# Shaping a nanobody against holo-[acyl-carrier-protein] synthase

A lone tryptophan, set among leucines and charged side chains, marked the largely helical site studied here on holo-[acyl-carrier-protein] synthase from Eubacteriales. Every structure and effect described below came from computational prediction, not measurement.

Target sequence: MYPGVDVIEIERVEQAFKRQPKLVERLFTERECKALKGKAVQSYAARFAGKEAILKTLGSELPGLSWHDIEILTNPSGEPIVYLSSRAMAKVSVRGGSQVRVSLSHNRTQAMAFAILT

Starting nanobody: DVQLVESGGGLVQPGGSLRLSCAASGFTISDYAMGWFRQAPGKEREFIGAIEPKGDSTYYAVSEKGRFTISRDNSKNTLYLQMNSLRPEDTAVYYCAAGLSVRRARYTEAYVYWGQGTLVTVSS

Here is the predicted structure of the unmutated complex.
């Protein structure tokens, strides 16, 4: 098992999106953008922290992966579900695992995520 | 108003050393992943290295190991690139950039703020 954790300040994410509106589409897949549409910046920050935490479970150097190789969506009960591209899944397999799960949280100023490769 | 301004570029002989500075205004550089890139004529922008937010952990492109050092002076809100043993192949415009994450620091799309660049020419 390999854990990953990330914390980010929501204000930094908000300011980055204001300066570079295209950043949202660089970080998130089309499906993620549709799911996040109309949600507060805290939700975006939590998803970004989720992608960072997931990347940490895959190792220290990750050449060839993009932000779109990792998707975090929700099931009907509201639980986060991780979808990995074939490329990202190959990294999971190299580490002896078969899946990655994530938990997301935020308060007023920070968003955080915990991920585990199993 | 967010700004990154590189300085310290110029003409240097092979084997020489040069220190580049990147002064930030409008944000605190210790809150961001900070990176250095370069672009030689006719080539794509190339990753040199990056430093983590809040900490002092640095990451370098394999081709640059041992010659280049990234550091940060938080009291001056300034990022540095120390370049030693310079070669003609190091001739390029050097850029600093700020981003949200060091994990993707090798890729230009991870950076949200960019400087204008400073030219370094290494020639005998």
């Amino acid at each position: 098992m390999y854990p990953g954790v990330d914390v980010i300040e929501i204000e930094r994410v908000e300011q980055a999106f204001k300066r570079q509106p295209k950043l949202v589409e660089r970080l998130f897949t089309e499906r993620e953008c549709k799911a996040l549409k109309g949600k507060a910046v805290q939700s975006y920050a939590a998803r970004f922290a989720g992608k960072e935490a997931i990347l940490k479970t895959l190792g220290s150097e990750l050449p060839g992966l993009s932000w779109h190789d990792i998707e975090i969506l929700t099931n009907p009960s509201g639980e986060p579900i991780v979808y990995l591209s074939s490329r990202a899944m190959a990294k999971v397999s190299v580490r002896g695992g078969s899946q990655v799960r994530v938990s997301l949280s935020h308060n007023r100023t920070q968003a955080m995520a915990f991920a585990i490769l199993t | 108003d967010v700004q990154l301004v590189e300085s310290g570029g110029g003409l240097v002989q092979p084997g020489g050393s040069l220190r580049l500075s990147c002064a930030a205004s409008g944000f605190t550089i210790s809150d961001y992943a900070m990176g250095w890139f370069r672009q030689a004529p006719g080539k794509e922008r190339e990753f040199i290295g990056a430093i983590e937010p809040k900490g002092d952990s640095t990451y370098y492109a394999v081709s640059e190991k041992g010659r280049f050092t990234i550091s940060r002076d938080n009291s001056k809100n300034t990022l540095y690139l120390q370049m030693n043993s310079l070669r003609p192949e190091d001739t390029a415009v050097y850029y600093c950039a700020a981003g949200l994450s060091v994990r993707r620091a090798r890729y230009t799309e991870a950076y949200v703020y960019w400087g204008q660049g400073t030219l370094v020419t290494v020639s005998s």

Numbering is sequential along each chain and follows no antibody scheme. The nanobody initially met the target mainly through its third binding loop, CDR3, which reached that tryptophan, Trp67.

## Trial 1: E109R and Y113F

The predicted affinity of the E109R and Y113F variant came out behind the starting design. In CDR3, Glu109 had made a backbone hydrogen bond to target Arg26, while Tyr113 lay against target Arg19. The variant could not be placed reliably, so repulsion between the new arginine and Arg26 was only a possible explanation. Neither swap was kept.

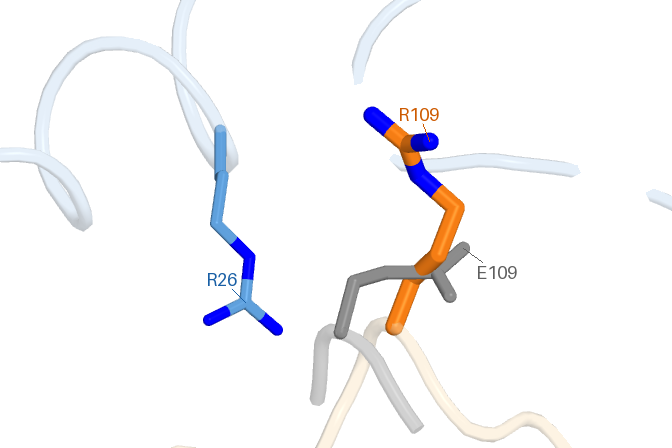
E109R beside target Arg26, with the old side chain in gray, the new in orange and target residues in blue. Dashes in these pictures mark polar contacts in a single prediction; a bond that most other predictions lack is treated as absent in the text.

## Trial 2: R104F and A110D

R104F and A110D, both in CDR3, seemed highly favorable to predicted binding. Binder Arg104 had touched target Trp67 and hydrogen-bonded to the Leu65 backbone, whereas phenylalanine nestled against Leu55, Leu65, Ser66 and Trp67, a largely hydrophobic patch.

Binder Ala110 had lacked a steady partner, but aspartate formed a salt bridge with target Arg26 and a hydrogen bond to Trp67. Either swap could have driven the gain, and both entered the running best.

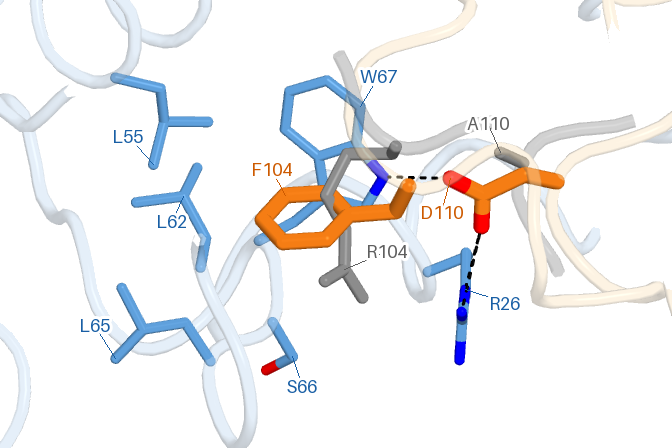
R104F and A110D with target Arg26, Leu55, Leu65 and Trp67.

## Trial 3: R103Y

Binding was computed for R103Y, and the swap helped. Arg103 in CDR3 had formed a salt bridge with target Glu52, but close to the positive Lys56. Tyrosine gave up that bridge, retained target Leu55, Leu62 and Trp67, and rested against Lys56. Replacing repulsion with packing probably outweighed the loss. The swap was kept.

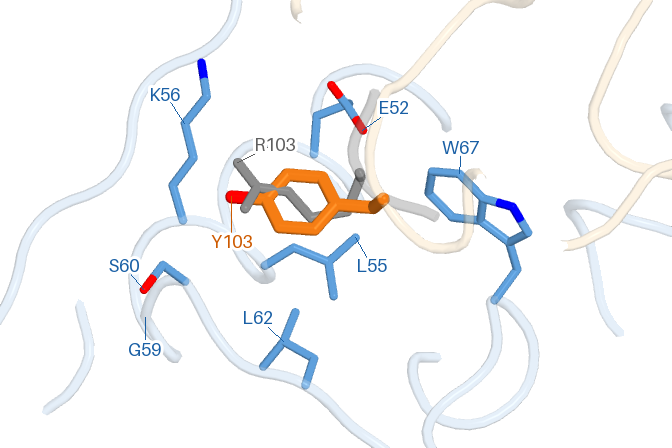
R103Y among target Glu52, Leu55, Lys56, Leu62 and Trp67.

## Trial 4: D31G and R106E

When D31G and R106E were introduced, the modelled complex was tighter. Glycine in CDR1 lost the aspartate's packing against target Arg12 but preserved the backbone hydrogen bond. In CDR3, Arg106 had only grazed target Pro63, and glutamate found no lasting partner. Binder Val112 gained a backbone hydrogen bond to target Arg19, though the source of the improvement remained unclear. Both swaps carried forward.

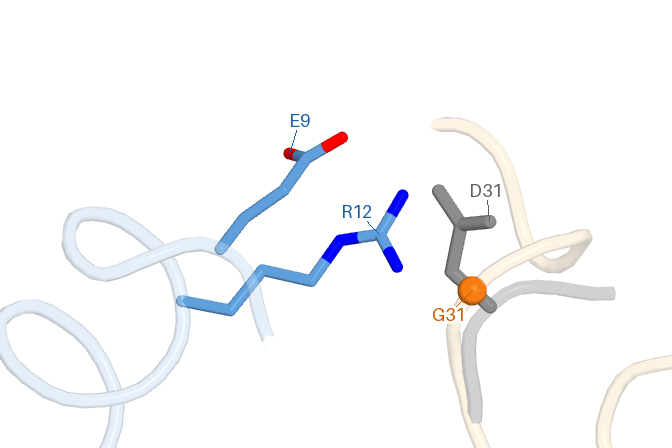
D31G near target Glu9 and Arg12.

## Trial 5: T28Q and F104L

With T28Q and F104L, the predicted complex seemed far more loosely bound. Position 28 in CDR1 made no consistent contact either way. Leucine at binder position 104 fell short of target Leu55, and neighboring binder Tyr103 lost target Trp67. This suggested an underfilled patch, although T28Q could not be excluded. Both were dropped.

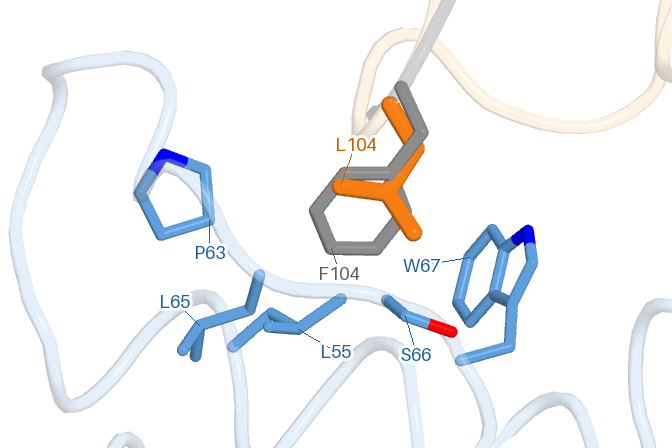
F104L with target Leu55, Leu65, Ser66 and Trp67.

## Trial 6: L100D and F104Y

With L100D and F104Y in place, predicted binding fell sharply. Leu100 in CDR3 had sat against target Arg12, Ala16 and Phe48, and binder Phe104 against the patch around target Leu55. Burying a charge or a hydroxyl in these places could be costly, but no dependable structure emerged to support either explanation. The running best stood.

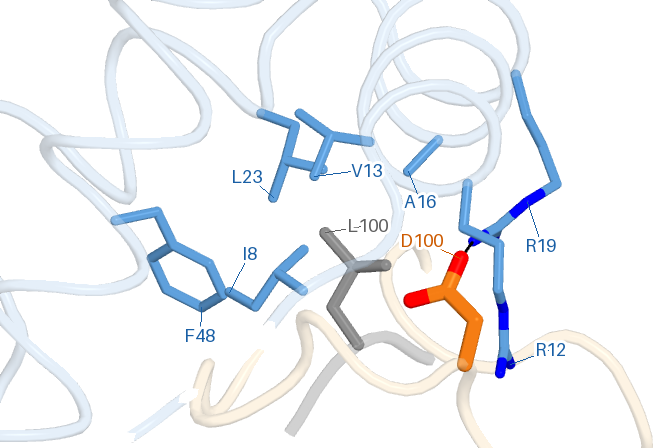
L100D amid target Arg12, Val13, Ala16 and Phe48.

## Trial 7: G99A and V102I

Set against the running best, the G99A and V102I variant came out ahead in computed affinity. Neither CDR3 position steadily touched the target before or after. Binder Asp110 gained packing against target Arg26, while binder Val112 lost its hydrogen bond to target Arg19. Alanine restricts a backbone more than glycine and may have steadied the loop, but the contacts gave no clear answer. Both swaps were retained.

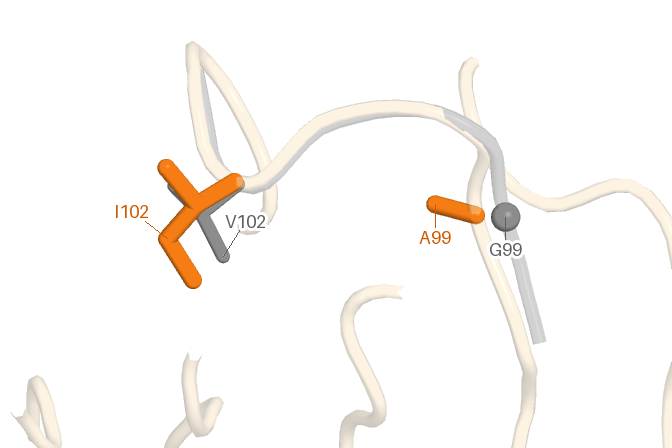
G99A and V102I, with no target residue near enough to draw.

## Trial 8: G31D and F104W

Placed in the running best, G31D and F104W appeared strongly unfavorable to modelled binding. Binder residue 31 kept its backbone bond to target Arg12. Tryptophan retained the phenylalanine's partners and added a hydrogen bond to the target's Leu65 backbone, yet binder Tyr103, Asp110 and Val112 all lost packing. The larger ring may have displaced the loop. Neither swap was adopted.

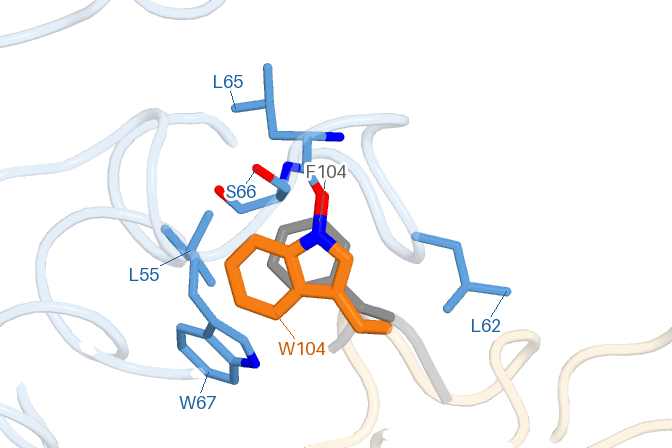
F104W beside target Leu55, Leu65, Ser66 and Trp67.

## Trial 9: D110S

Evaluated alone, D110S hurt predicted binding. Binder Asp110 had supplied packing and a salt bridge to target Arg26, plus a hydrogen bond to Trp67. Serine maintained none of these, presumably because it lacked both the reach and the charge. Aspartate stayed.

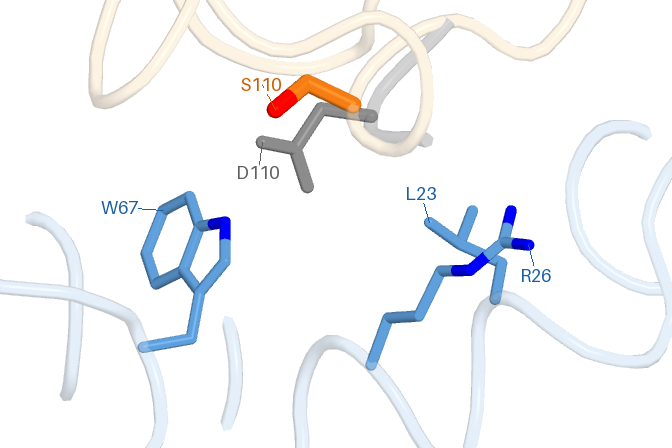
D110S with target Leu23, Arg26 and Trp67.

## Trial 10: G31S and P53K

Introducing G31S and P53K made the computed complex weaker. Where binder Gly31 had offered only a backbone bond, serine both hydrogen-bonded to and pressed against target Arg12. In CDR2, Pro53 had no regular partner, and lysine merely brushed target Glu52. These added contacts did not explain the decline, and the pair was discarded.

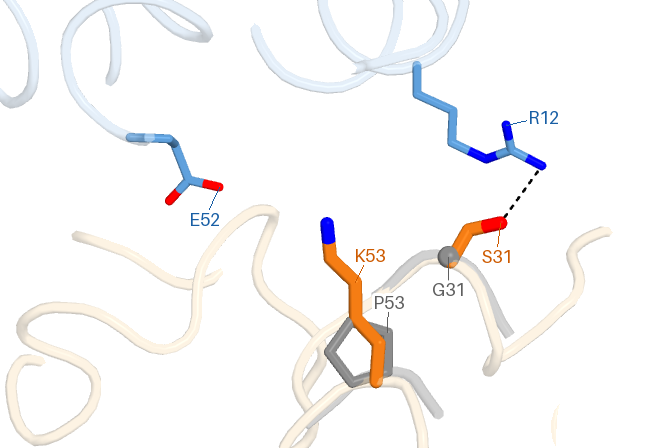
G31S and P53K with target Arg12 and Glu52.

## Trial 11: S101H

With S101H, the modelled complex seemed much more loosely bound. Ser101 in CDR3 had fitted against target Phe48 and Trp67 while hydrogen-bonding to Glu52. Histidine kept the aromatic neighbors but lost that bond, and binder Glu109 and Val112 lost packing against target Arg26 and Arg19, respectively. The space apparently suited a small polar side chain, and serine remained.

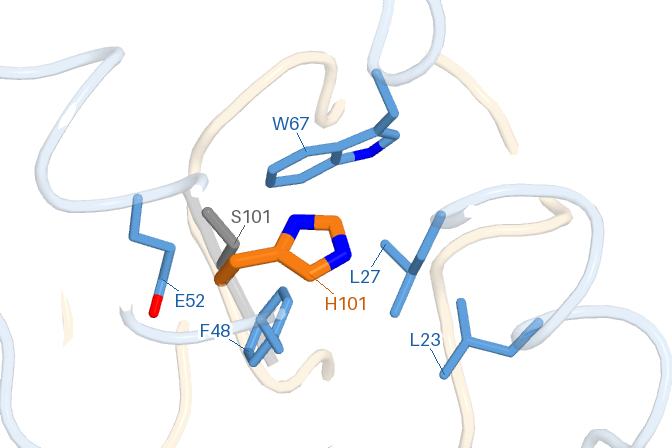
S101H among target Phe48, Glu52 and Trp67.

## Trial 12: Y103F and F104L

With Y103F and F104L in place, expected binding dropped steeply. Without its hydroxyl, binder residue 103 still met target Leu55 and Lys56 but lost Leu62 and Trp67. Binder Leu104 again missed target Leu55. Trimming adjacent side chains probably loosened their shared packing, though their effects could not be separated. Neither carried forward.

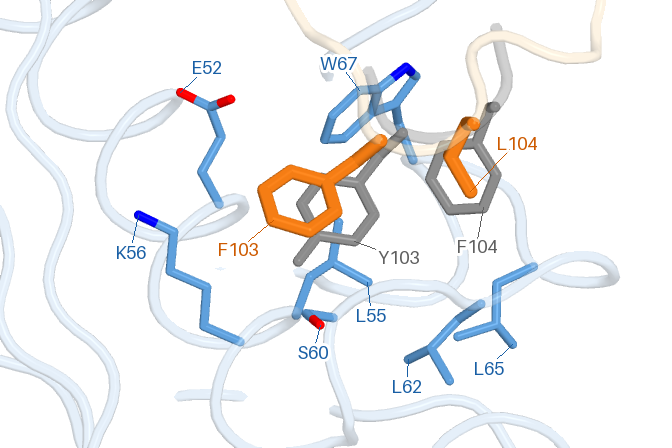
Y103F and F104L with target Leu55, Lys56, Leu62 and Trp67.

## Trial 13: G31V and D110L

The predicted affinity of the G31V and D110L variant trailed the running best. Binder Val31 added packing to its backbone bond with target Arg12. Binder Leu110 touched target Trp67 but surrendered the hydrogen bond there and the salt bridge to Arg26. New contacts from binder Tyr103 and Phe104 apparently could not compensate, and both swaps were set aside.

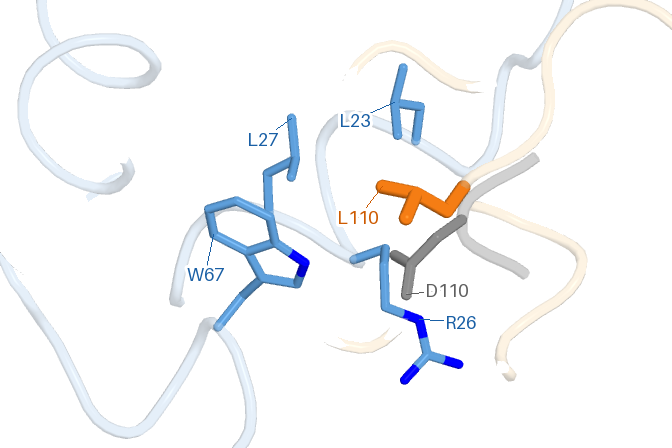
D110L near target Leu23, Arg26, Leu27 and Trp67.

## Trial 14: F104T and V112M

In the running best, F104T and V112M looked very unfavorable to computed binding. Binder Thr104 touched and hydrogen-bonded to target Trp67 but left Leu55, Leu65 and Ser66. In CDR3, Met112 kept the valine's contact with target Ala16 and lost Arg19. A new hydrogen bond was probably poor compensation for so much lost packing. Neither swap was kept.

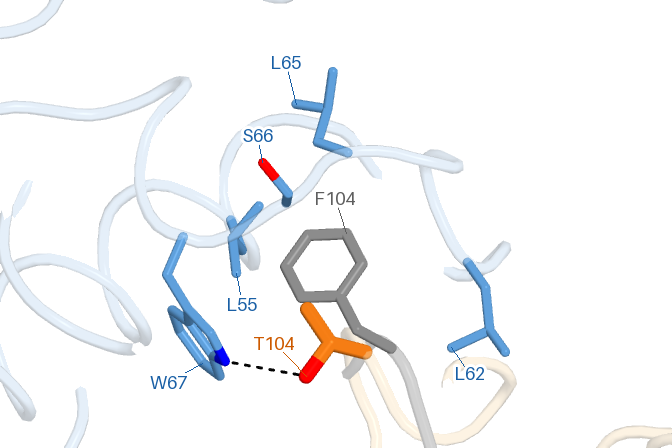
F104T with target Leu55, Leu65, Ser66 and Trp67.

## Trial 15: G31S and E109D

Binding was modelled for G31S and E109D, which together hurt it. Binder Ser31 preserved the backbone bond to target Arg12 and added packing, while binder Asp109 leaned on target Arg26 as glutamate had. The contacts left this result unexplained, and the running best was unchanged.

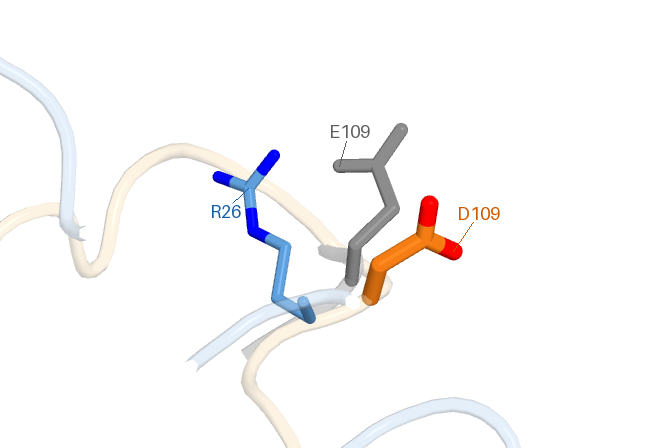
E109D beside target Arg26.

## Trial 16: F104L

When F104L was introduced alone, the predicted complex was weaker. Leucine retained target Leu65, Ser66 and Trp67 but lost Leu55, suggesting that the phenyl ring's reach mattered. The penalty was milder than in trials 5 and 12, so the accompanying swaps may have contributed there. Phenylalanine stayed.

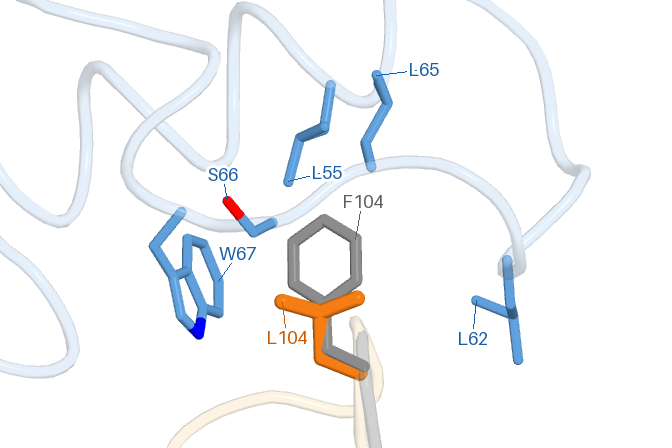
F104L among target Leu55, Leu62, Leu65, Ser66 and Trp67.

## The resulting design

The overall best combined D31G, G99A, V102I, R103Y, R104F, R106E and A110D. Its interface was confidently modelled, and its predicted binding far exceeded that of the starting nanobody.

Final nanobody: DVQLVESGGGLVQPGGSLRLSCAASGFTISGYAMGWFRQAPGKEREFIGAIEPKGDSTYYAVSEKGRFTISRDNSKNTLYLQMNSLRPEDTAVYYCAAALSIYFAEYTEDYVYWGQGTLVTVSS

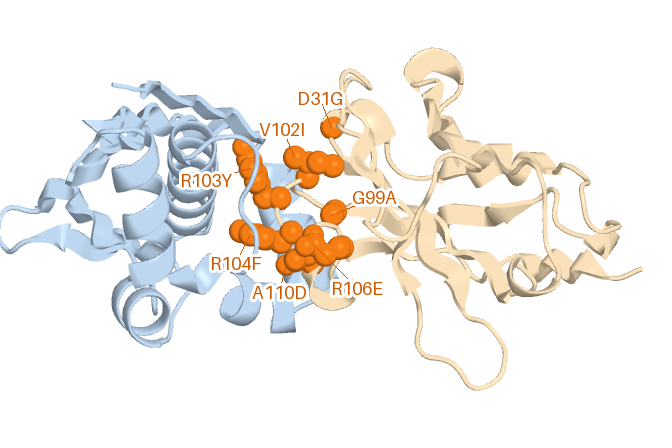
The final complex, with the target pale blue, the binder pale orange and side chains differing from the start as orange spheres.

## What this target wants from a binder

The predictions favored a CDR3 that gathered around target Trp67. Single swaps gave the clearest support for four binder residues: a small Ser101 bonding to target Glu52, an uncharged aromatic Tyr103 beside target Lys56, a Phe104 reaching target Leu55, and an acidic Asp110 linking target Arg26 and Trp67. Evidence for hydrophobic Leu100 and Val112, and for Gly31 in the binder's CDR1, came only from paired swaps.

The predictions argued against histidine at binder position 101, arginine at 103 and removing the charge at 110. At 104, designs with smaller, larger or more polar side chains all trailed phenylalanine, although only leucine was tested alone. Overall, they appeared to favor a close match of size and charge over simply adding contacts.